Student: The target is an archaeal RNA 2',3'-cyclic phosphodiesterase: MRLFIAVDVPEDICSYLLKIQSGLDPAVKKTGSFHMTLKFLGDAGEQTKDRVTESLEKIKAEQFELELSELGAFPGRDYIRVIWIGTKENPILMKLQKDIENALESFGFKKELDFHPHLTLARVQTKMDFPDIKIENKKFKVDRFILYQSILKPGGPEYIKLKEIRLWPAAHK

The starting nanobody, numbered sequentially along its chain, is: DVQLQASGGGSVQAGGSLRLSCVASQNLDYGFALGWYRQVPGSQRERVALIYKEETDYAGSVEGRFTISRDNAKNSIYLQMNNLKPEDSAVYYCRAQRFREYWGQGTQVTVSS

Predicted starting complex, target first:
């Protein structure tokens, strides 16, 4: 089964991202759902999935807030294949991603090089110019991360939540 | 952090061939766009070739003469340059990009008529 670890977006942010998608070039292939991938695990068996779940459950991290930043593109603005929206720097998110890498180190999964938080909006199959769309300063709370299974279907990938890991309420602070 | 080292430049007569190499300090997966750029003094860098996953893109001035390739096992990017012309003389830079850009130090290519 193909596994990855992600953060979901709340409904009000999803509605905003759909609005941004609607302003993109009609030729793009828009994503049907939104999530922020923290780590891609690839193919794994049932026993590995269970051990991964146990390791992830031991992670102790606080809830945090993310703020949307600017549009970006992969591989770059001069050659576009994916359009995404970023988030402003968040040390708690970066630490959470690092804690996930460390917790799974013994499993031999490929480490994420240059982790950069983003939400994929669309895939691009033809040449296009980078869109001139201003992003509003939208914020949302992150209170959990999810272990997902990805299943390739003719209409695109289907995602199954295998486990939700709740983050601790910010003490106070 | 990714460091890139470019090599393989030199002097060659018009019609000749050169192969540029660029070695990365880390494993570059298919999520990276890999490219070669060139710059003559007084001009901006221009993209010569790009490879992203299995797709390639070339500047019109080099199409059919230059070939970009990658070897992920060796963390390497190559540019095979055939049928070189004096206007191909430049400093050639390799680039790797996923979110951030990483550039090699450049290697000089000089093509004499």
């Amino acid at each position: 089964m193909r596994l990855f670890i992600a953060v979901d977006v709340p409904e009000d942010i999803c509605s905003y991202l759909l609005k941004i998608q609607s302003g993109l070039d009609p030729a793009v292939k828009k994503t049907g759902s939104f999530h922020m991938t923290l780590k891609f695990l690839g193919d794994a068996g049932e026993q590995t999935k269970d051990r991964v779940t146990e390791s992830l459950e031991k992670i102790k991290a606080e809830q945090f807030e993310l703020e949307l930043s600017e549009l970006g593109a992969f591989p770059g603005r001069d050659y576009i294949r994916v359009i995404w929206i970023g988030t402003k720097e968040n040390p708690i998110l970066m630490k959470l991603q690092k804690d996930i890498e460390n917790a799974l180190e013994s499993f031999g999964f490929k480490k994420e090089l240059d982790f950069h938080p983003h939400l994929t909006l669309a895939r691009v199959q033809t040449k296009m110019d980078f869109p001139d769309i201003k992003i509003e300063n939208k914020k949302f709370k992150v209170d959990r991360f999810i272990l997902y299974q990805s299943i390739l279907k003719p209409g695109g990938p289907e995602y199954i939540k295998l486990k939700e890991i709740r983050l601790w309420p910010a003490a106070h602070k | 952090d990714v460091q890139l080292q470019a090599s393989g430049g030199g002097s060659v007569q018009a019609g000749g061939s050169l192969r540029l190499s660029c070695v990365a300090s880390q494993n570059l997966d298919y999520g990276f766009a890999l490219g070669w750029y060139r710059q003559v003094p007084g001009s901006q860098r221009e993209r010569v070739a790009l490879i992203y996953k299995e797709e390639t893109d070339y500047a019109g001035s080099v199409e059919g003469r230059f070939t970009i390739s990658r070897d992920n096992a060796k963390n390497s990017i190559y540019l095979q340059m055939n049928n070189l012309k004096p206007e191909d003389s430049a400093v050639y830079y390799c680039r790797a990009q996923r979110f951030r850009e990483y550039w090699g130090q450049g290697t000089q290519v000089t093509v004499s008529s």

Tutor: Every structure and effect on binding here comes from prediction, so treat them as plausible estimates rather than measurements.

Student: What does F32L/E54D do to the nanobody?

Tutor: It is predicted to leave binding about the same, so the starting design remains the current lead. Phe32 in CDR1 rests against the target's Leu113, and the smaller leucine loses that contact. Position 54 in CDR2 has no steady partner with either acid. The binder's Phe99 also loses touch with the target's His118, and its Tyr102 gives up a hydrogen bond to the target's Asp114. Those contacts seem dispensable in this design.

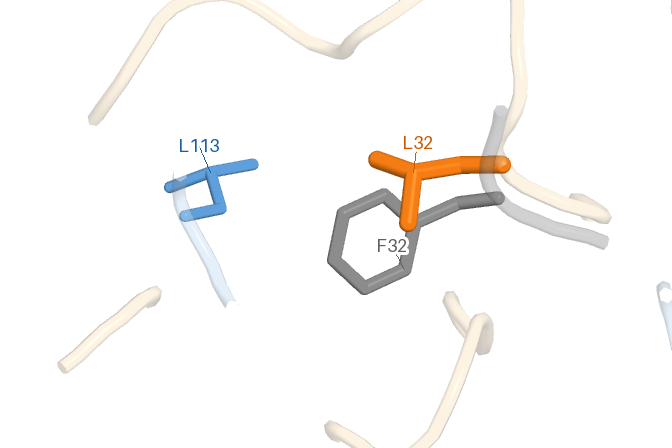
F32L beside the target's Leu113, with the old side chain in gray, the new one in orange and target residues in blue. Throughout, dashed lines are the polar contacts of just the one model drawn; the text follows the consensus of the predictions, so the two can differ.

Student: And N27L, also in CDR1?

Tutor: No real change in binding is predicted, and the substitution is not kept. Asn27 only grazes the target's Leu113, and leucine does the same. A hydrophobic side chain probably gains little when it gets no closer to a partner.

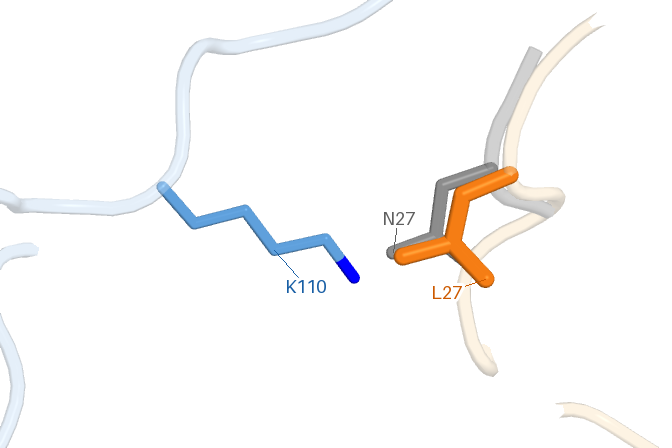
N27L, shown with the target's Lys110.

Student: How does L50V/F99Y fare?

Tutor: This pair is predicted to weaken binding and is set aside. In the current lead, Leu50 in CDR2 packs against the target's Tyr79, while Phe99 in CDR3 lies against the target's Phe74, Trp84, His116 and His118. Valine shortens the first side chain, and tyrosine adds a hydroxyl to the second. The mutant has no reliable modelled pose, so either lost reach or a poorly accommodated hydroxyl could be responsible.

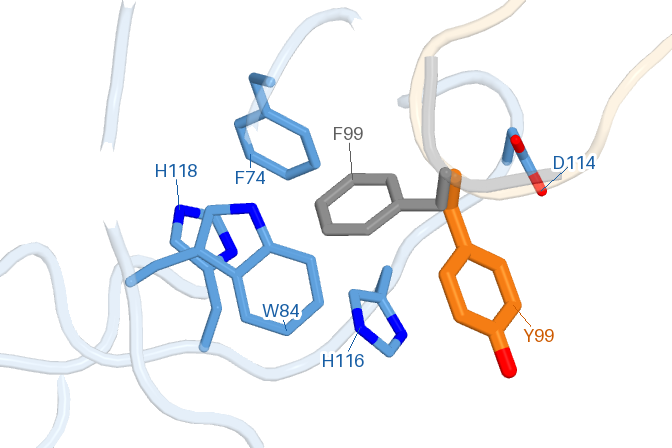
F99Y among the target's Phe74, Trp84, Asp114, His116 and His118.

Student: What about L50F/R95L/F99W?

Tutor: It is predicted to destabilize the complex severely, and the current lead stands. Positions 50 and 99 both get larger, and leucine cannot make the salt bridge that Arg95 in CDR3 forms with the target's Asp78. Crowding and a lost charge pair are both plausible causes, but the binder's placement is too uncertain to show the new contacts.

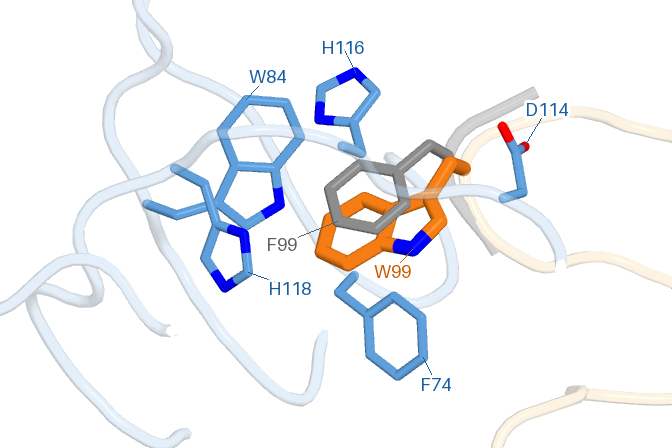
F99W, drawn with the target's Phe74, Trp84, Asp114, His116 and His118.

Student: What happens with R100L in CDR3?

Tutor: Predicted binding is essentially unchanged, so Arg100 stays. The arginine barely reaches the target's Asp114. With leucine there, the backbone at position 100 hydrogen bonds to that aspartate, while the binder's Tyr102 loses its own bond to it. One interaction may simply replace the other.

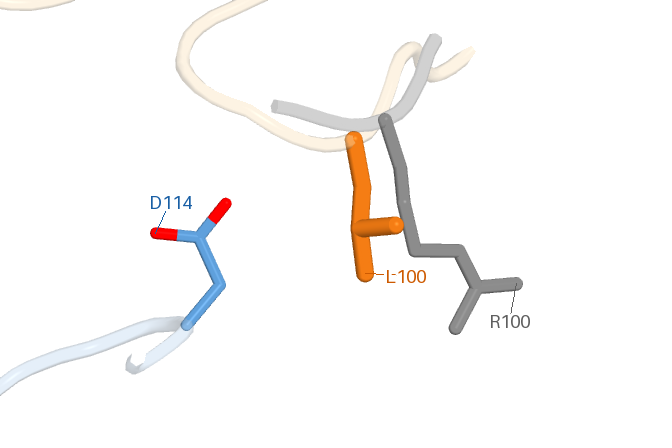
R100L next to the target's Asp114.

Student: And R100Y at the same position?

Tutor: The complex is predicted to be about as stable as before, and this one is not adopted either. Tyrosine lies against the target's Asp114, and the backbone of the binder's Phe99 gains a hydrogen bond to the same residue. These additions bring no clear benefit. With arginine, leucine and tyrosine performing alike, position 100 appears permissive.

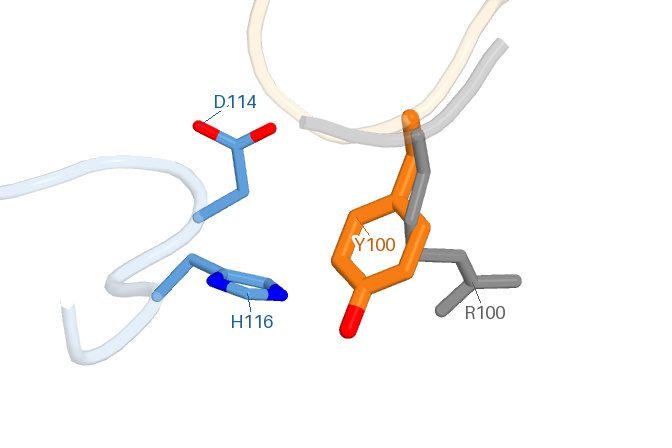
R100Y with the target's Asp114 and His116.

Student: What does L50F/F99W do with Arg95 left in place?

Tutor: It is predicted to weaken binding relative to the current lead, so it is dropped. Again there is no trustworthy pose. Larger rings may fit poorly against the target's Tyr79 or its patch around Trp84, though I cannot say which. The predicted loss is milder than when R95L is included, which suggests that the salt bridge from the binder's Arg95 to the target's Asp78 matters.

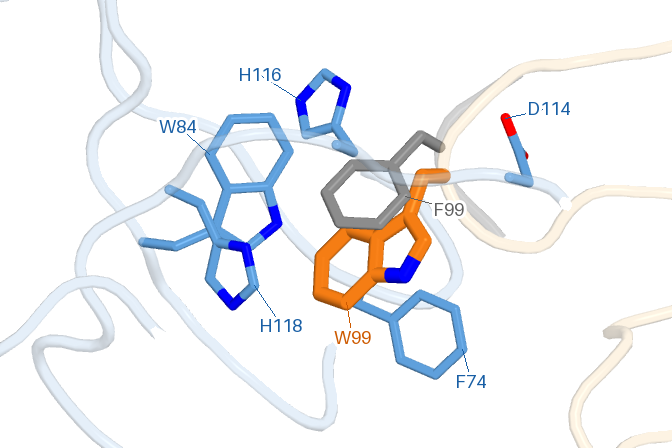
F99W in the neighbourhood of the target's Phe74, Trp84, Asp114, His116 and His118.

Student: How about G31N/F99P?

Tutor: This mutant is predicted to strengthen binding greatly, and it becomes the current lead. Gly31 in CDR1 has no steady contact, whereas asparagine brushes the target's Pro75. Pro99 keeps the packing against the target's Phe74, Trp84 and His116, but no longer reaches His118.

The contacts alone do not explain so large a gain. Proline restricts the backbone and may hold CDR3 in a suitable shape while fitting compactly against the aromatic rings. Replacing glycine could also steady CDR1. Because the substitutions arrive together, neither can take the credit alone.

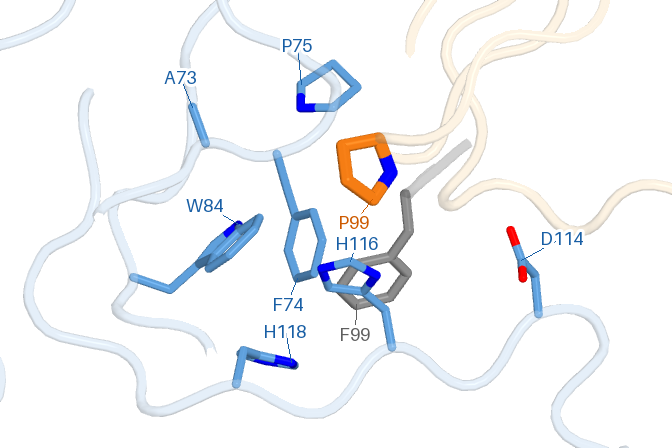
F99P with the target's Ala73, Phe74, Pro75, Trp84, Asp114, His116 and His118.

Student: What does L50E do on that background?

Tutor: A sharp weakening of binding is predicted, so Leu50 is retained. Leucine offers a nonpolar surface to the ring of the target's Tyr79. Glutamate puts a charge there, which is probably costly to shield from water, especially with the target's Asp78 next along the chain. That is an inference, as the mutant has no dependable pose, but the loss does trace to this one position.

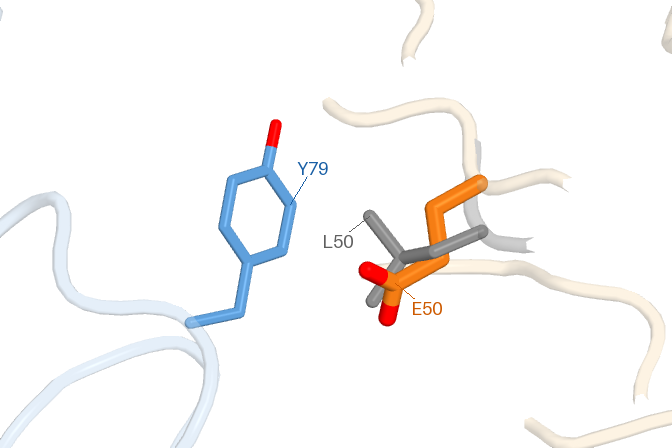
L50E beside the target's Tyr79.

Student: And N31M/E55W?

Tutor: Together they are predicted to destabilize the complex greatly, and neither is kept. Met31 loses the light contact that asparagine has with the target's Pro75. In CDR2, Glu55 hydrogen bonds to the target's Tyr79 and forms a salt bridge with its Arg81, whereas tryptophan merely grazes Tyr79. Losing those polar interactions is the likelier cause, although the methionine may contribute.

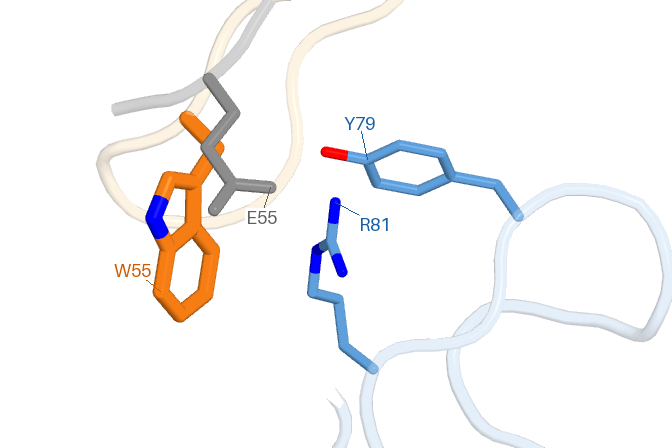
E55W with the target's Tyr79 and Arg81.

Student: What is the result of L50I/R98Y?

Tutor: Binding is predicted to hold roughly steady, so the current lead is unchanged. Isoleucine packs against the target's Tyr79 as leucine does. In CDR3, Arg98 touches the target's Phe74 and pairs with its Glu112. Tyrosine gives up that salt bridge but keeps Phe74, lies against the target's His116 and adds a backbone hydrogen bond to it.

Elsewhere, the binder's Asp57 leaves the target's Tyr79 and pairs with its Lys127, and the binder's Gln97 meets the target's Gly76. The framework's Arg47 loses its salt bridge to the target's Asp78. The gains and losses seem to cancel.

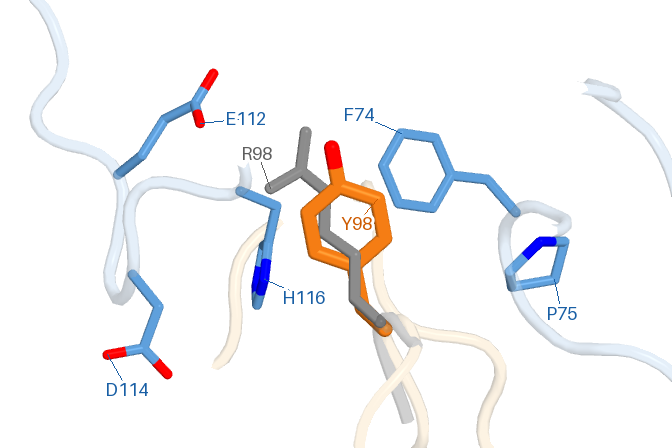
R98Y among the target's Phe74, Pro75, Glu112, Asp114 and His116.

Student: What about Y52Q in CDR2?

Tutor: Glutamine is predicted to weaken binding, so Tyr52 stays. The tyrosine spans the target's Pro75, Tyr79 and Arg81. Glutamine keeps Pro75 and Tyr79 but misses Arg81, and the binder's Asp57 also comes away from Tyr79. A broad, rigid ring probably covers this surface better than a slender polar chain.

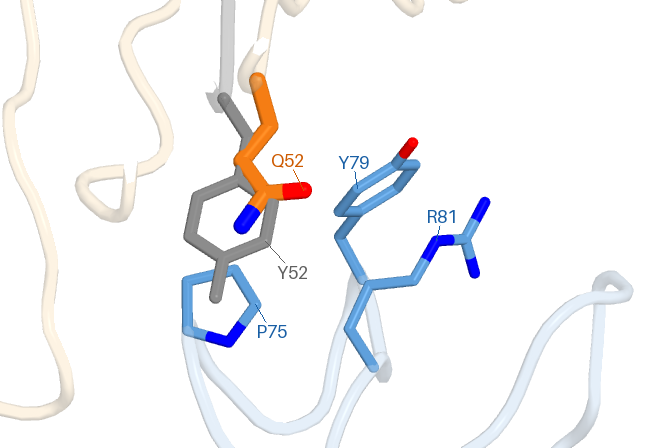
Y52Q with the target's Pro75, Tyr79 and Arg81.

Student: How does A33M/L50E/R98K turn out?

Tutor: The prediction is a strongly destabilized complex, and the mutant is discarded. Methionine adds bulk where Ala33 in CDR1 meets the target's Pro75, and lysine keeps the positive charge with which Arg98 pairs with the target's Glu112. No reliable pose shows how either fits. Since L50E alone is already predicted to be very damaging, presumably by spoiling the packing on the target's Tyr79, this says little about the other substitutions.

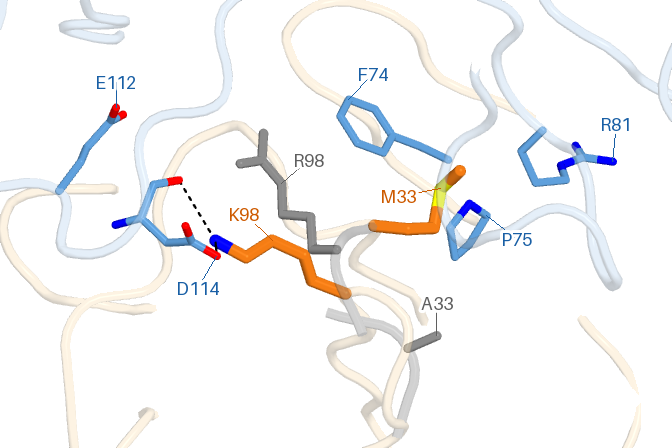
R98K and A33M, drawn with the target's Phe74, Pro75, Arg81, Glu112 and Asp114.

Student: And Y102D in CDR3?

Tutor: It is predicted to destabilize the complex and is not carried forward. In the current lead, Tyr102 only just touches the target's Asp114. Aspartate makes no steady contact, and the binder's Phe32 loses its packing on the target's Leu113. A negative charge near Asp114 may push this part of the interface apart.

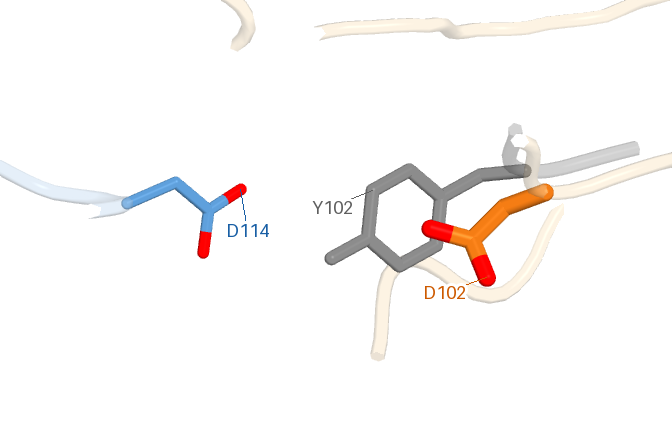
Y102D near the target's Asp114.

Student: What does D29S do in CDR1?

Tutor: Serine is predicted to strengthen binding, making this mutant the current lead. Asp29 sits close to the target's Glu112, so like charges face each other. Ser29 has no steady contact with the target, and the benefit most likely comes from relieving that repulsion. A substitution can help without adding an interaction.

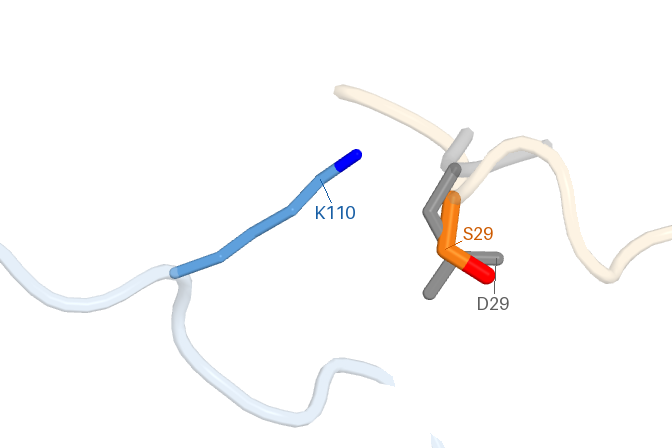
D29S, shown with the target's Lys110.

Student: What about L28F/Y30R/Y102R?

Tutor: This combination is predicted to stabilize the complex further and takes over as the current lead. In CDR1, Leu28 scarcely reaches the target's Leu113, while the larger phenylalanine packs against it. Position 30 has no steady partner before or after. Tyr102, which hydrogen bonds to the target's Asp114 in the preceding lead, becomes an arginine that forms a salt bridge with it. The binder's Val2 also settles against Leu113, and its Phe32 against Asp114.

Both the fuller packing and the charge pairing could help, but their shares cannot be separated. The arginine result does agree with the predicted penalty for aspartate at 102.

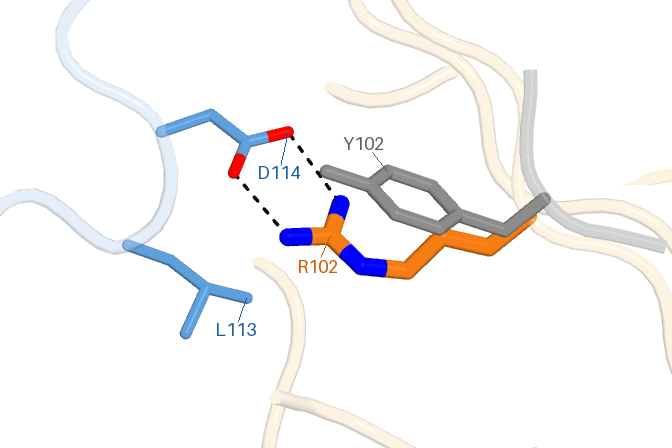
Y102R with the target's Leu113 and Asp114.

Student: Which design is best overall?

Tutor: The one carrying L28F/D29S/Y30R/G31N/F99P/Y102R. It is predicted to bind far more strongly than the starting nanobody, and its interface is modelled with confidence.

Its sequence is: DVQLQASGGGSVQAGGSLRLSCVASQNFSRNFALGWYRQVPGSQRERVALIYKEETDYAGSVEGRFTISRDNAKNSIYLQMNNLKPEDSAVYYCRAQRPRERWGQGTQVTVSS

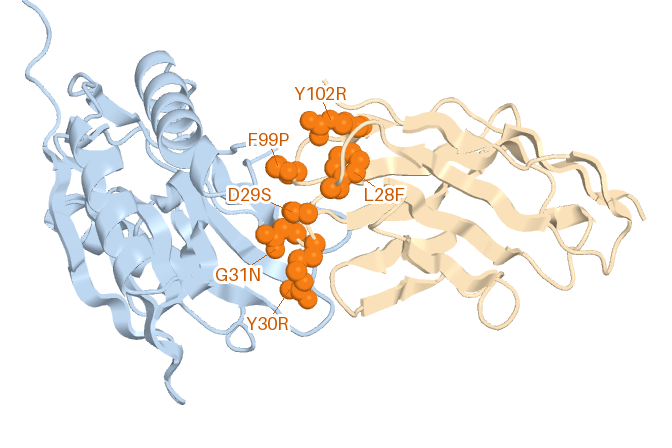
The whole final complex, with the target in pale blue, the binder in pale orange and the side chains that differ from the start as orange spheres.

Student: So what does this target want from a binder?

Tutor: The predictions favor well-fitted packing alongside complementary charges. Around the target's Pro75, Tyr79 and Arg81, that means a medium-sized aliphatic residue at binder position 50, leucine or isoleucine, an aromatic ring at 52, and glutamate at 55. The target's Asp78 is held by the binder's Tyr37, Arg47 and Arg95.

The target's Phe74, Trp84 and His116 accommodate a compact proline at binder position 99, favored together with Asn31. Its Leu113 takes hydrophobic packing from the binder's Val2, Phe28 and Phe32. Its acidic Glu112 and Asp114 suit a neutral residue at binder position 29 and arginines at 98, 100 and 102, although 100 tolerates alternatives and 98 appears to as well.

The predictions argue against acids at binder positions 29, 50 and 102, and against glutamine in place of Tyr52. With less certainty, because those substitutions come in combinations, they also discourage enlarging positions 50 and 99 together and giving up the salt bridges made by the binder's Glu55 and Arg95.